# Substitutions in a nanobody against an FeS cluster biogenesis protein

The target was an FeS cluster biogenesis domain-containing protein from Lactobacillaceae.

Target sequence: MKLTITDAALAQLKKVFPANSKLLLSFDDGVGPFSKVGVCSLDTSYDVIAVDKDAKVPDYDTKLSANSGDWYFKGYSKIYLDEDMKLDYKNNQVVLSGESGIMDSNIELKDLTKQSVE

Starting nanobody, numbered sequentially along the chain: EVQLVESGGGVVQPGRSLRLSCAASGFDSYYYRMHWVRQAPGKGLEWIGNIQSFGETDYNPSLKSLVTISRDDSTNTLYLQMNSLRAEDTAIYYCAREDGPSDDDAKYYWGKGTLVTVSS

A model of the two together, with the target as the first chain:
Amino acid sequence: MKLTITDAALAQLKKVFPANSKLLLSFDDGVGPFSKVGVCSLDTSYDVIAVDKDAKVPDYDTKLSANSGDWYFKGYSKIYLDEDMKLDYKNNQVVLSGESGIMDSNIELKDLTKQSVE
Amino acid sequence: EVQLVESGGGVVQPGRSLRLSCAASGFDSYYYRMHWVRQAPGKGLEWIGNIQSFGETDYNPSLKSLVTISRDDSTNTLYLQMNSLRAEDTAIYYCAREDGPSDDDAKYYWGKGTLVTVSS
């Protein structure tokens, strides 16, 4: 299982996420597309999440090999992912695609590396 | 054009420390898994370690206590800090860029190397 990330997408991630981040590919537990079908983006529920490199994320127990380094995902969500995936940046949006086409045309980037106390 | 230029090699006495540099150009090294590898005279390649996007590092277990890999994003330069050098650390030291996901399909772009000689 592998993730190819374009230079444009990596530049966008660097702009949003800090150094010393652990990167997660998240599938929302709500209604989402089956990745093999490549359908309307209104049903998509994938996120890219950054957490602190030392953060405990036990549910993200499976390694996803990316050209940038190691990412992590929940092993039980594998049925919603492809063996070969691509992350790209097009039209000011981060796009996840797989073997059958677009999986999510507008991935949310969530920076959870910091805690705020007001 | 993609280039990797190692520097900082030379003759150094045993027990001393040395920091090598790898100047990257034509690409942003932050986006790639970047490696340090060495080859001693008459020996095969020995992997030292890597640094990934967002700063995570991984090391050869046999060298982990002796080396540190870092990257300065503002200068697009990687560093290899080596401590307590011994004669067996004499080698040509290379940096390398890994292209693609880390598996059988990965391709590498190599620097020219810098020679380190540990001798009294």

All structures and binding effects described here were computed, not measured.

The first candidate was Q52S+F54M. In the nanobody's CDR2, Gln52 lay against target Gly69 and hydrogen-bonded to the Asp70 backbone, while Phe54 nestled among target Leu13, Lys14, Phe17, Ser21 and Leu23, its backbone bonded to that of Asn20. Predicted affinity fell, so the starting design remained the template, the best design so far. The variant could not be placed reliably on the target. Serine's shorter reach or the missing aromatic ring could have been responsible.

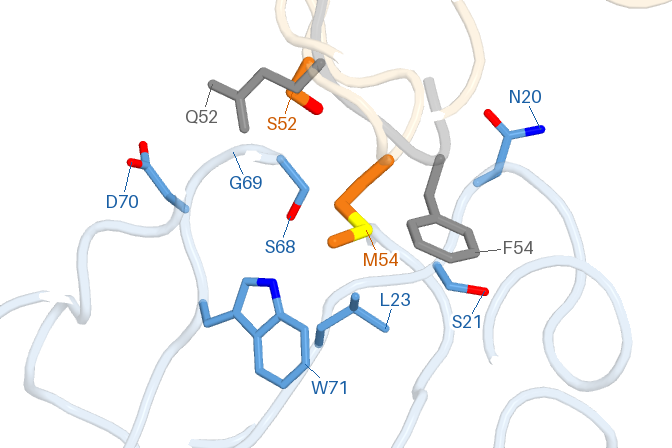
Q52S+F54M overlaid on the template's pose near target Leu23, Gly69 and Asp70, with old side chains gray, new ones orange and target residues blue. These views use one predicted model apiece and draw its polar contacts as dashes; a bond that most other predictions lack is treated as absent in the text.

Y31V+R33Y changed CDR1, where Tyr31 rested on target Leu10 and Ala11. Binder Arg33 touched target Gly69, hydrogen-bonded to the Ala66 backbone and formed a salt bridge with Asp70. This candidate came out behind in the prediction. No dependable pose emerged, though valine may have covered the target helix less well than tyrosine.

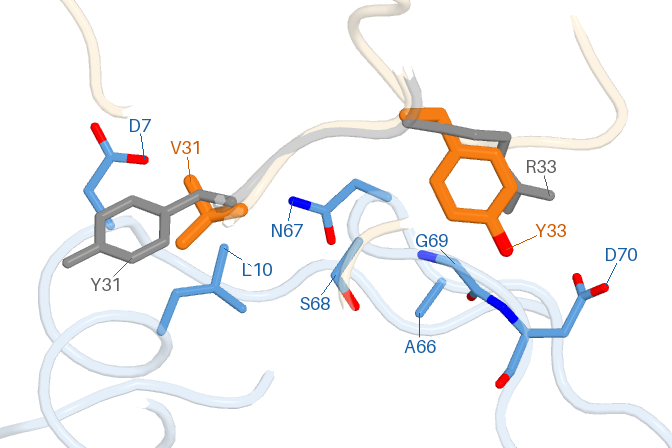
Y31V+R33Y overlaid on the template's pose near target Leu10, Ala66 and Asp70.

Y31R+P101F replaced the same tyrosine along with CDR3's Pro101, which sat against target Lys2, Ala66 and Asn67. The result was a poorer predicted binder. Its placement was uncertain, so a charge beside nonpolar helix residues and extra bulk in CDR3 both remained possible causes.

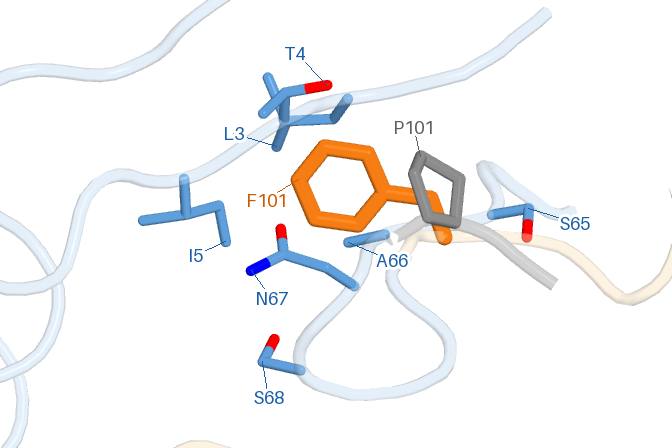
P101F overlaid on the template's pose near target Ser65, Ala66 and Asn67.

P101S changed only that proline, beside target Lys2, Ala66 and Asn67. Predicted affinity dropped. There was no trustworthy structure to inspect, but proline's ring may have supplied a compact contact surface and a stiffness that serine lacked.

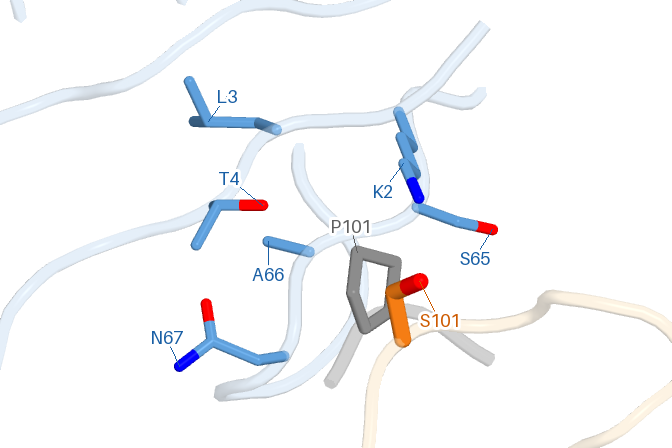
P101S with target Lys2, Ala66 and Asn67.

E56N altered a CDR2 glutamate that only grazed target Tyr72. The candidate came out ahead in the prediction and became the template. Asn56 hydrogen-bonded to the backbone of target Ser21, suggesting that a short, neutral amide suited this spot. Elsewhere, binder Arg33 gained hydrogen bonds to target Ser65 and the Gly69 backbone. There were apparent costs too: binder Asp58 approached the like-charged target Asp70, binder Ser102 lost its backbone bond to target Ser65, and binder Asp103 lost its salt bridge to target Lys2.

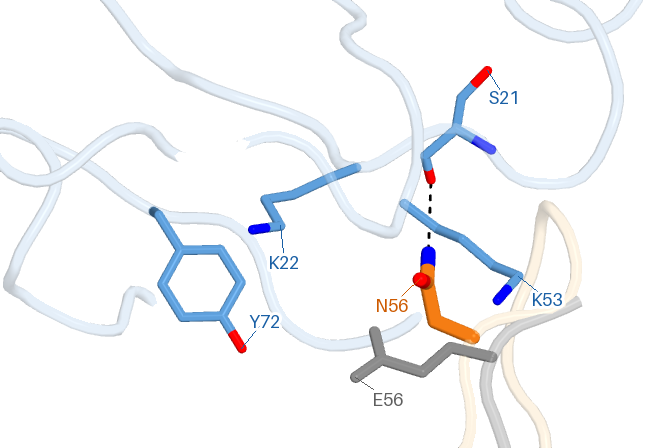
E56N with target Ser21, Lys22 and Tyr72.

F54I+N56Q changed both that asparagine, bonded to target Ser21, and the phenylalanine in the pocket around target Leu13, Phe17 and Leu23. Predicted affinity fell sharply. No reliable pose was found. Branched isoleucine may have fitted the pocket badly, or glutamine may have been too long to keep the hydrogen bond.

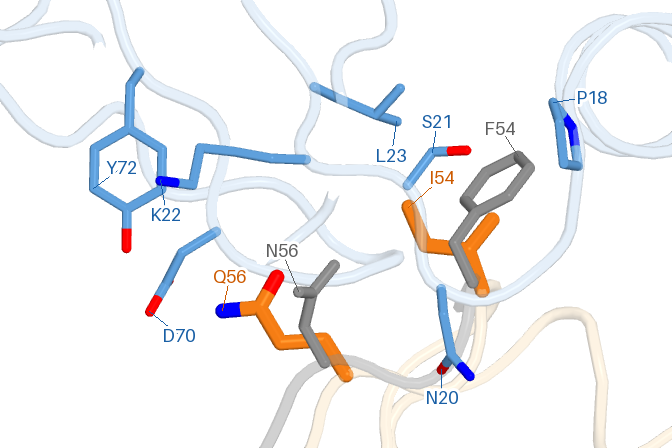
F54I+N56Q with target Asn20, Ser21 and Leu23.

R33Y, on its own, replaced the arginine that engaged target Ser65, Ala66, Gly69 and Asp70. It made a poorer predicted binder. Tyr33 kept the hydrogen bonds to the Ala66 and Gly69 backbones and lay along target residues 66 to 69, but lacked the Ser65 bond and Asp70 salt bridge. Binder Ser53 gained a hydrogen bond to target Ser68, while binder Asp28 lost its salt bridge to target Lys14 and binder Pro101 its backbone bond to target Ser65. The bulky ring may have unsettled the neighboring loops.

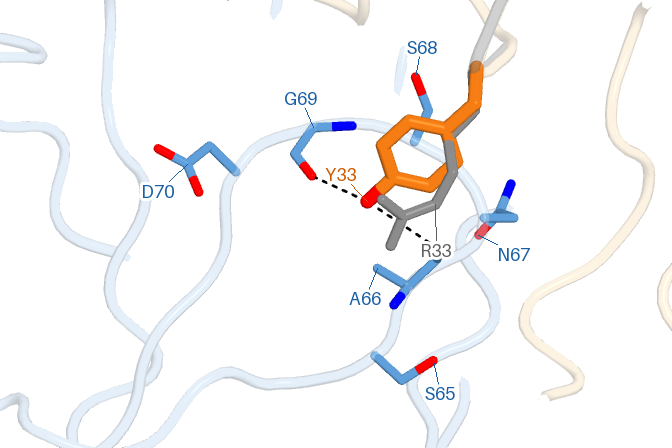
R33Y with target Ser65 through Asp70.

S53T+F54R altered the pocket phenylalanine and its neighbor Ser53, which touched target Ser68 and hydrogen-bonded to its backbone. The pair landed far behind in the prediction. Although the pose was unresolved, burying arginine's charge in a largely nonpolar pocket would probably be costly. Threonine's effect could not be separated out.

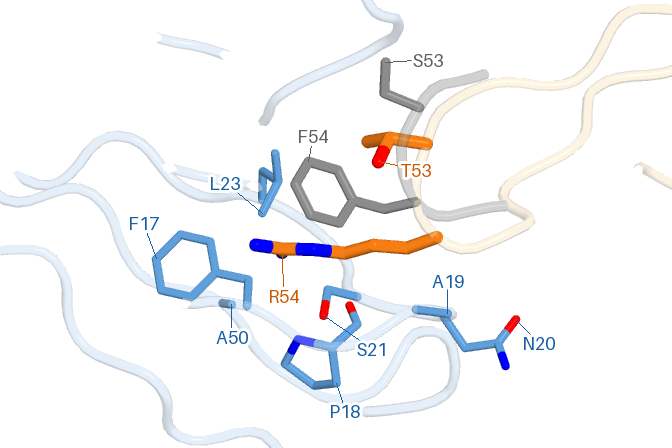
S53T+F54R overlaid on the template's pose near target Phe17, Ser21 and Leu23.

F54V changed just the ring held among target Leu13, Lys14, Phe17, Ser21 and Leu23. This was a much poorer predicted binder, with no convincing placement. Since valine is also hydrophobic, the pocket probably needed phenylalanine's size and flat shape as well as its greasiness.

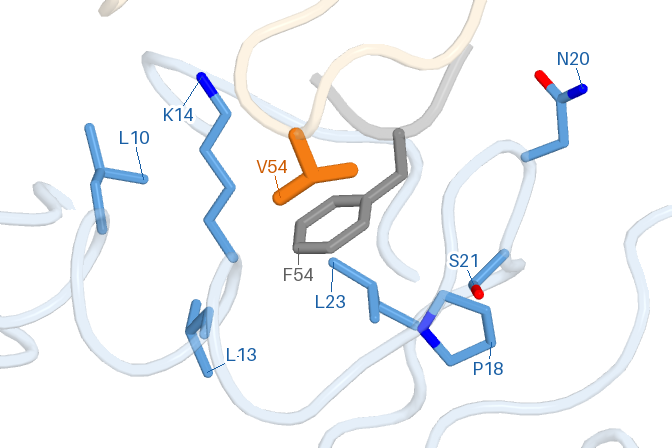
F54V with target Leu13, Lys14 and Leu23.

D28G removed the CDR1 aspartate that formed a salt bridge with target Lys14. Predicted affinity declined. Gly28 made no lasting target contact, and binder Asp58 no longer sat close to target Asp70. The lost charge pairing, or glycine's added flexibility, likely outweighed any relief from that repulsion.

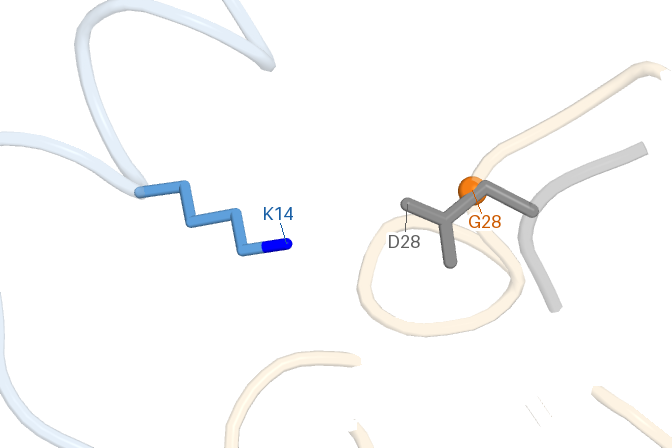
D28G with target Lys14.

Y30S+Y31K replaced the tyrosines on the target helix, Tyr30 against Lys14 and Tyr31 against Leu10 and Ala11. The prediction put this candidate far behind the template. It yielded no firm pose, but stripping both rings plausibly removed much of the surface that covered the helix.

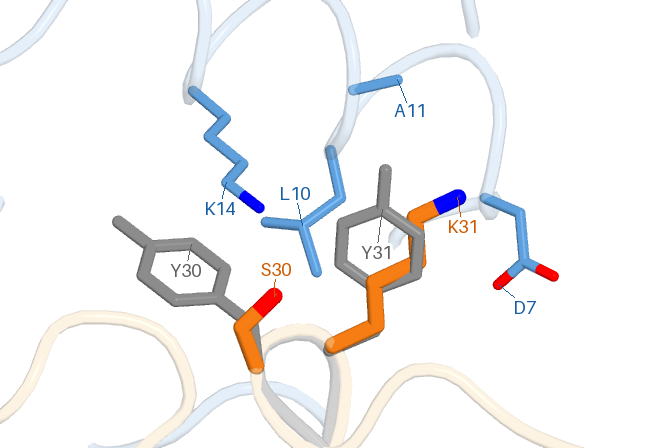
Y30S+Y31K overlaid on the template's pose near target Leu10, Ala11 and Lys14.

Y30F+D103E took the hydroxyl off the tyrosine touching target Lys14 and lengthened a CDR3 aspartate that by then had no stable contact. Predicted affinity rose, and both substitutions entered the template. Phe30 still leaned on Lys14, and Glu103 found no regular partner. Binder Tyr31 now reached target Asp7, and binder Pro101 gained a main-chain hydrogen bond with target Ala66. The substituted residues' own contacts did not explain the gain, which may have come from a subtle reseating.

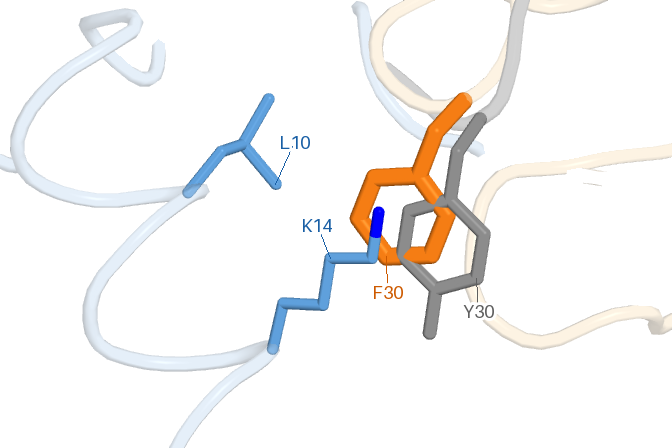
Y30F with target Leu10 and Lys14.

Y31R+F54Y swapped the tyrosine lying on target Asp7 and Leu10 and added a hydroxyl to the pocket phenylalanine. A steep fall in predicted affinity followed. The pocket may have had no room for a polar tip, but without a credible pose, the arginine was an equally possible cause.

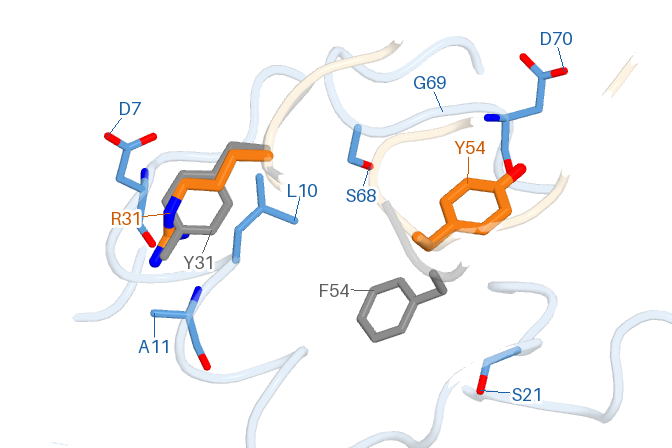
Y31R+F54Y overlaid on the template's pose near target Asp7, Leu10 and Ser21.

In Y32N+F54R, the outgoing residues were Tyr32, which only brushed target Asn67, and Phe54 in its pocket. The candidate was a far poorer predicted binder and could not be positioned with confidence. As with S53T+F54R, a charge in the pocket was the likely problem, though neither candidate isolated it.

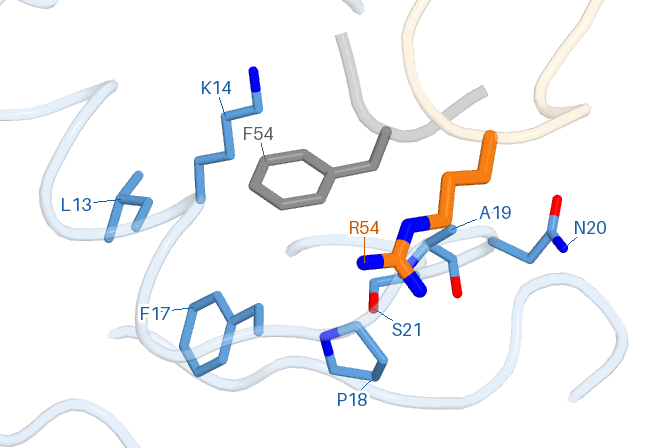
F54R overlaid on the template's pose near target Leu13, Lys14 and Phe17.

F30R+S102A replaced the ring on target Lys14 and a CDR3 serine that skimmed target Lys2 and Ser65. It came out far behind in the prediction. The binding geometry was unclear, but arginine beside Lys14 could have traded nonpolar contact for charge repulsion.

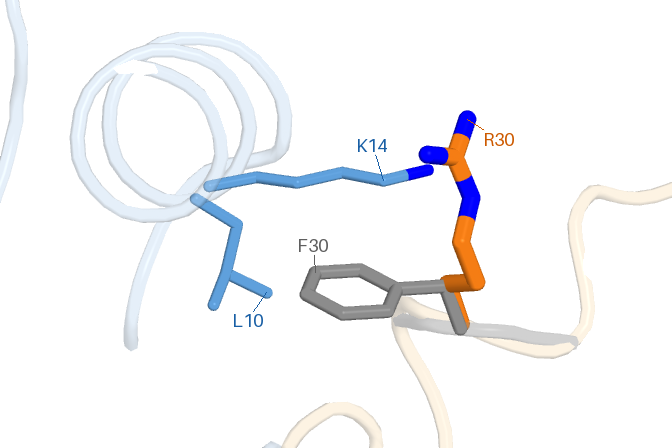
F30R overlaid on the template's pose near target Leu10 and Lys14.

D28G+G100A involved residues with only glancing contacts in this template: binder Asp28 with target Lys14, and binder Gly100 with target Ala66 and Asn67. Predicted affinity fell a long way. Neither new residue held a contact, while binder Pro101 lost its main-chain bond with target Ala66 and binder Asp105 lost a salt bridge with target Lys2. Glycine permits unusual backbone angles, so adding one and removing another may have reshaped the loops.

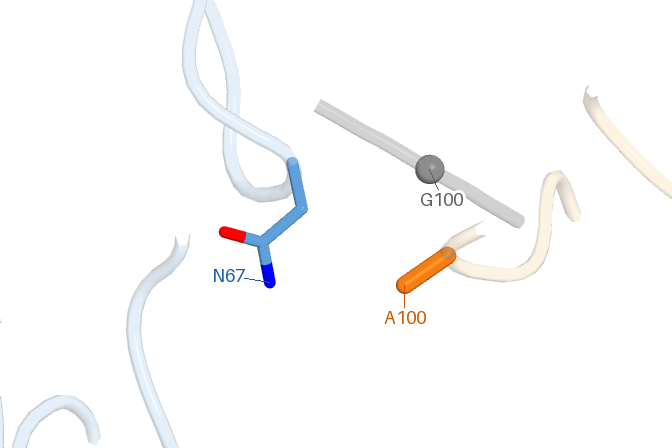
G100A with target Asn67.

F30W+R33I enlarged the ring on target Lys14 and replaced the arginine bonded to target Ser65, Ala66, Gly69 and Asp70. This gave a better predicted binder, which became the template. Trp30 spanned target Leu10 and Lys14, and Ile33 fitted against target Asn67, Ser68 and Gly69. The arginine's polar bonds were gone, as were binder Pro101's backbone bonds to target Ser65 and Ala66. Broader nonpolar contact apparently more than compensated, although neither substitution could be credited alone.

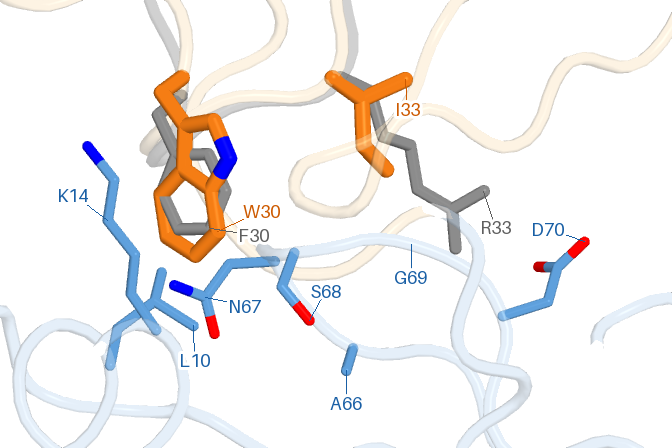
F30W+R33I with target Leu10, Lys14 and Ala66 through Asp70.

P101Q+E103L changed the proline resting on target Lys2 and Ala66, together with a glutamate that had no consistent partner. The candidate came out behind in the prediction. Gln101 made only faint contact with target Thr4, Ile5 and Asn67, whereas Leu103 settled against target Lys2, Ser65 and Ala66. The leucine's contacts seemingly did not make up for losing proline, a reading consistent with P101S.

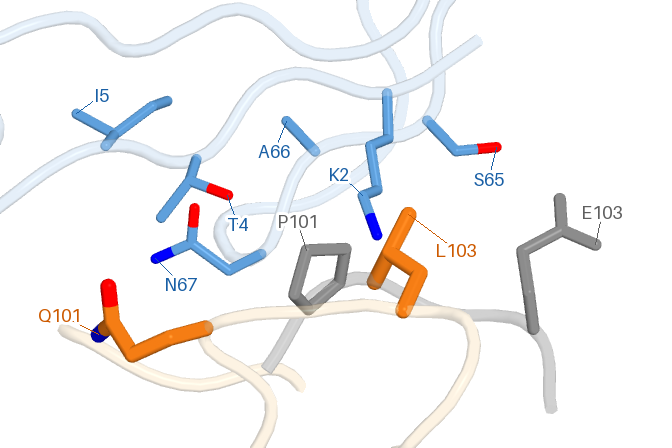
P101Q+E103L near target Lys2, Thr4 and Ala66, with the template overlaid on the new pose.

Q52H+F54N replaced the glutamine at target Gly69 and Asp70 and the phenylalanine in the pocket. Predicted affinity dropped steeply. No reliable complex emerged, but small, polar asparagine was probably a poor match for the pocket. Histidine's share was unknown.

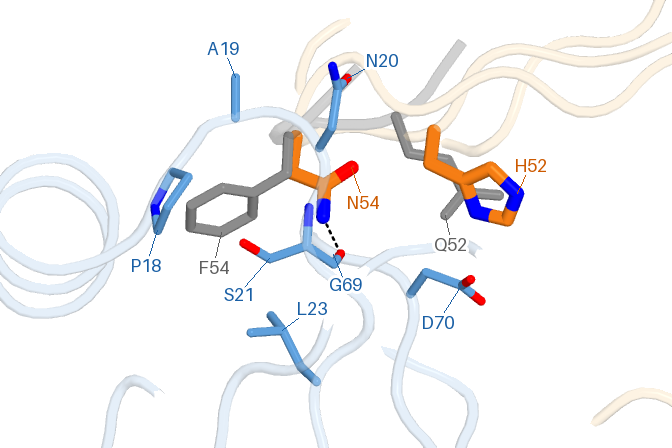
Q52H+F54N with target Ser21, Leu23, Gly69 and Asp70.

The best design overall carried Y30W+R33I+E56N+D103E relative to the start, and it was a far better predicted binder, with a confidently modelled interface.

Final sequence: EVQLVESGGGVVQPGRSLRLSCAASGFDSWYYIMHWVRQAPGKGLEWIGNIQSFGNTDYNPSLKSLVTISRDDSTNTLYLQMNSLRAEDTAIYYCAREDGPSEDDAKYYWGKGTLVTVSS

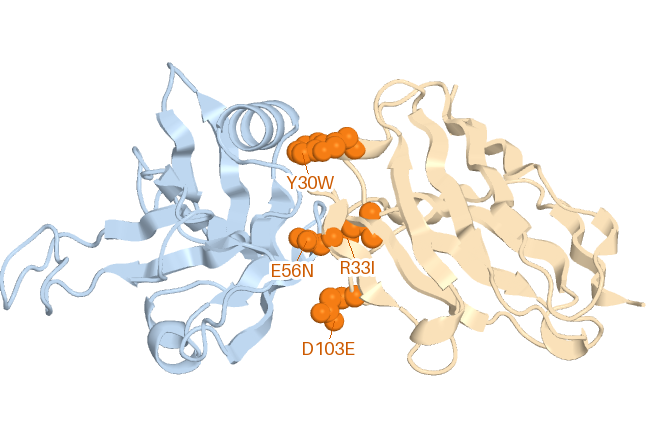
The whole final complex, with the target pale blue, the binder pale orange and side chains that differ from the start as orange spheres.

Against this target, the predictions favored a binder anchored by Phe54 in the pocket formed by target Leu13, Lys14, Phe17, Ser21 and Leu23. Every candidate that replaced it fell behind, although only valine was tested alone. Around it, the best design used neutral polar residues to bond to the target's backbone: Gln52 to Asp70, Ser53 to Ser68 and Asn56 to Ser21.

In CDR1, the predictions preferred aromatic rings at positions 30 and 31, covering the target helix at Leu10, Ala11 and Lys14, and aspartate over glycine at 28. Isoleucine at 33 suited the target's Asn67 to Gly69 stretch when paired with Trp30, so the salt bridge to target Asp70 appeared dispensable. In CDR3, they favored Pro101 against target Lys2 and Ala66, with binder Asp105 pairing with that lysine. The changes to avoid, on these predictions, were smaller, polar or charged residues at 54, positive charges replacing the rings at 30 and 31, tyrosine at 33, loss of Pro101, and the combination D28G+G100A.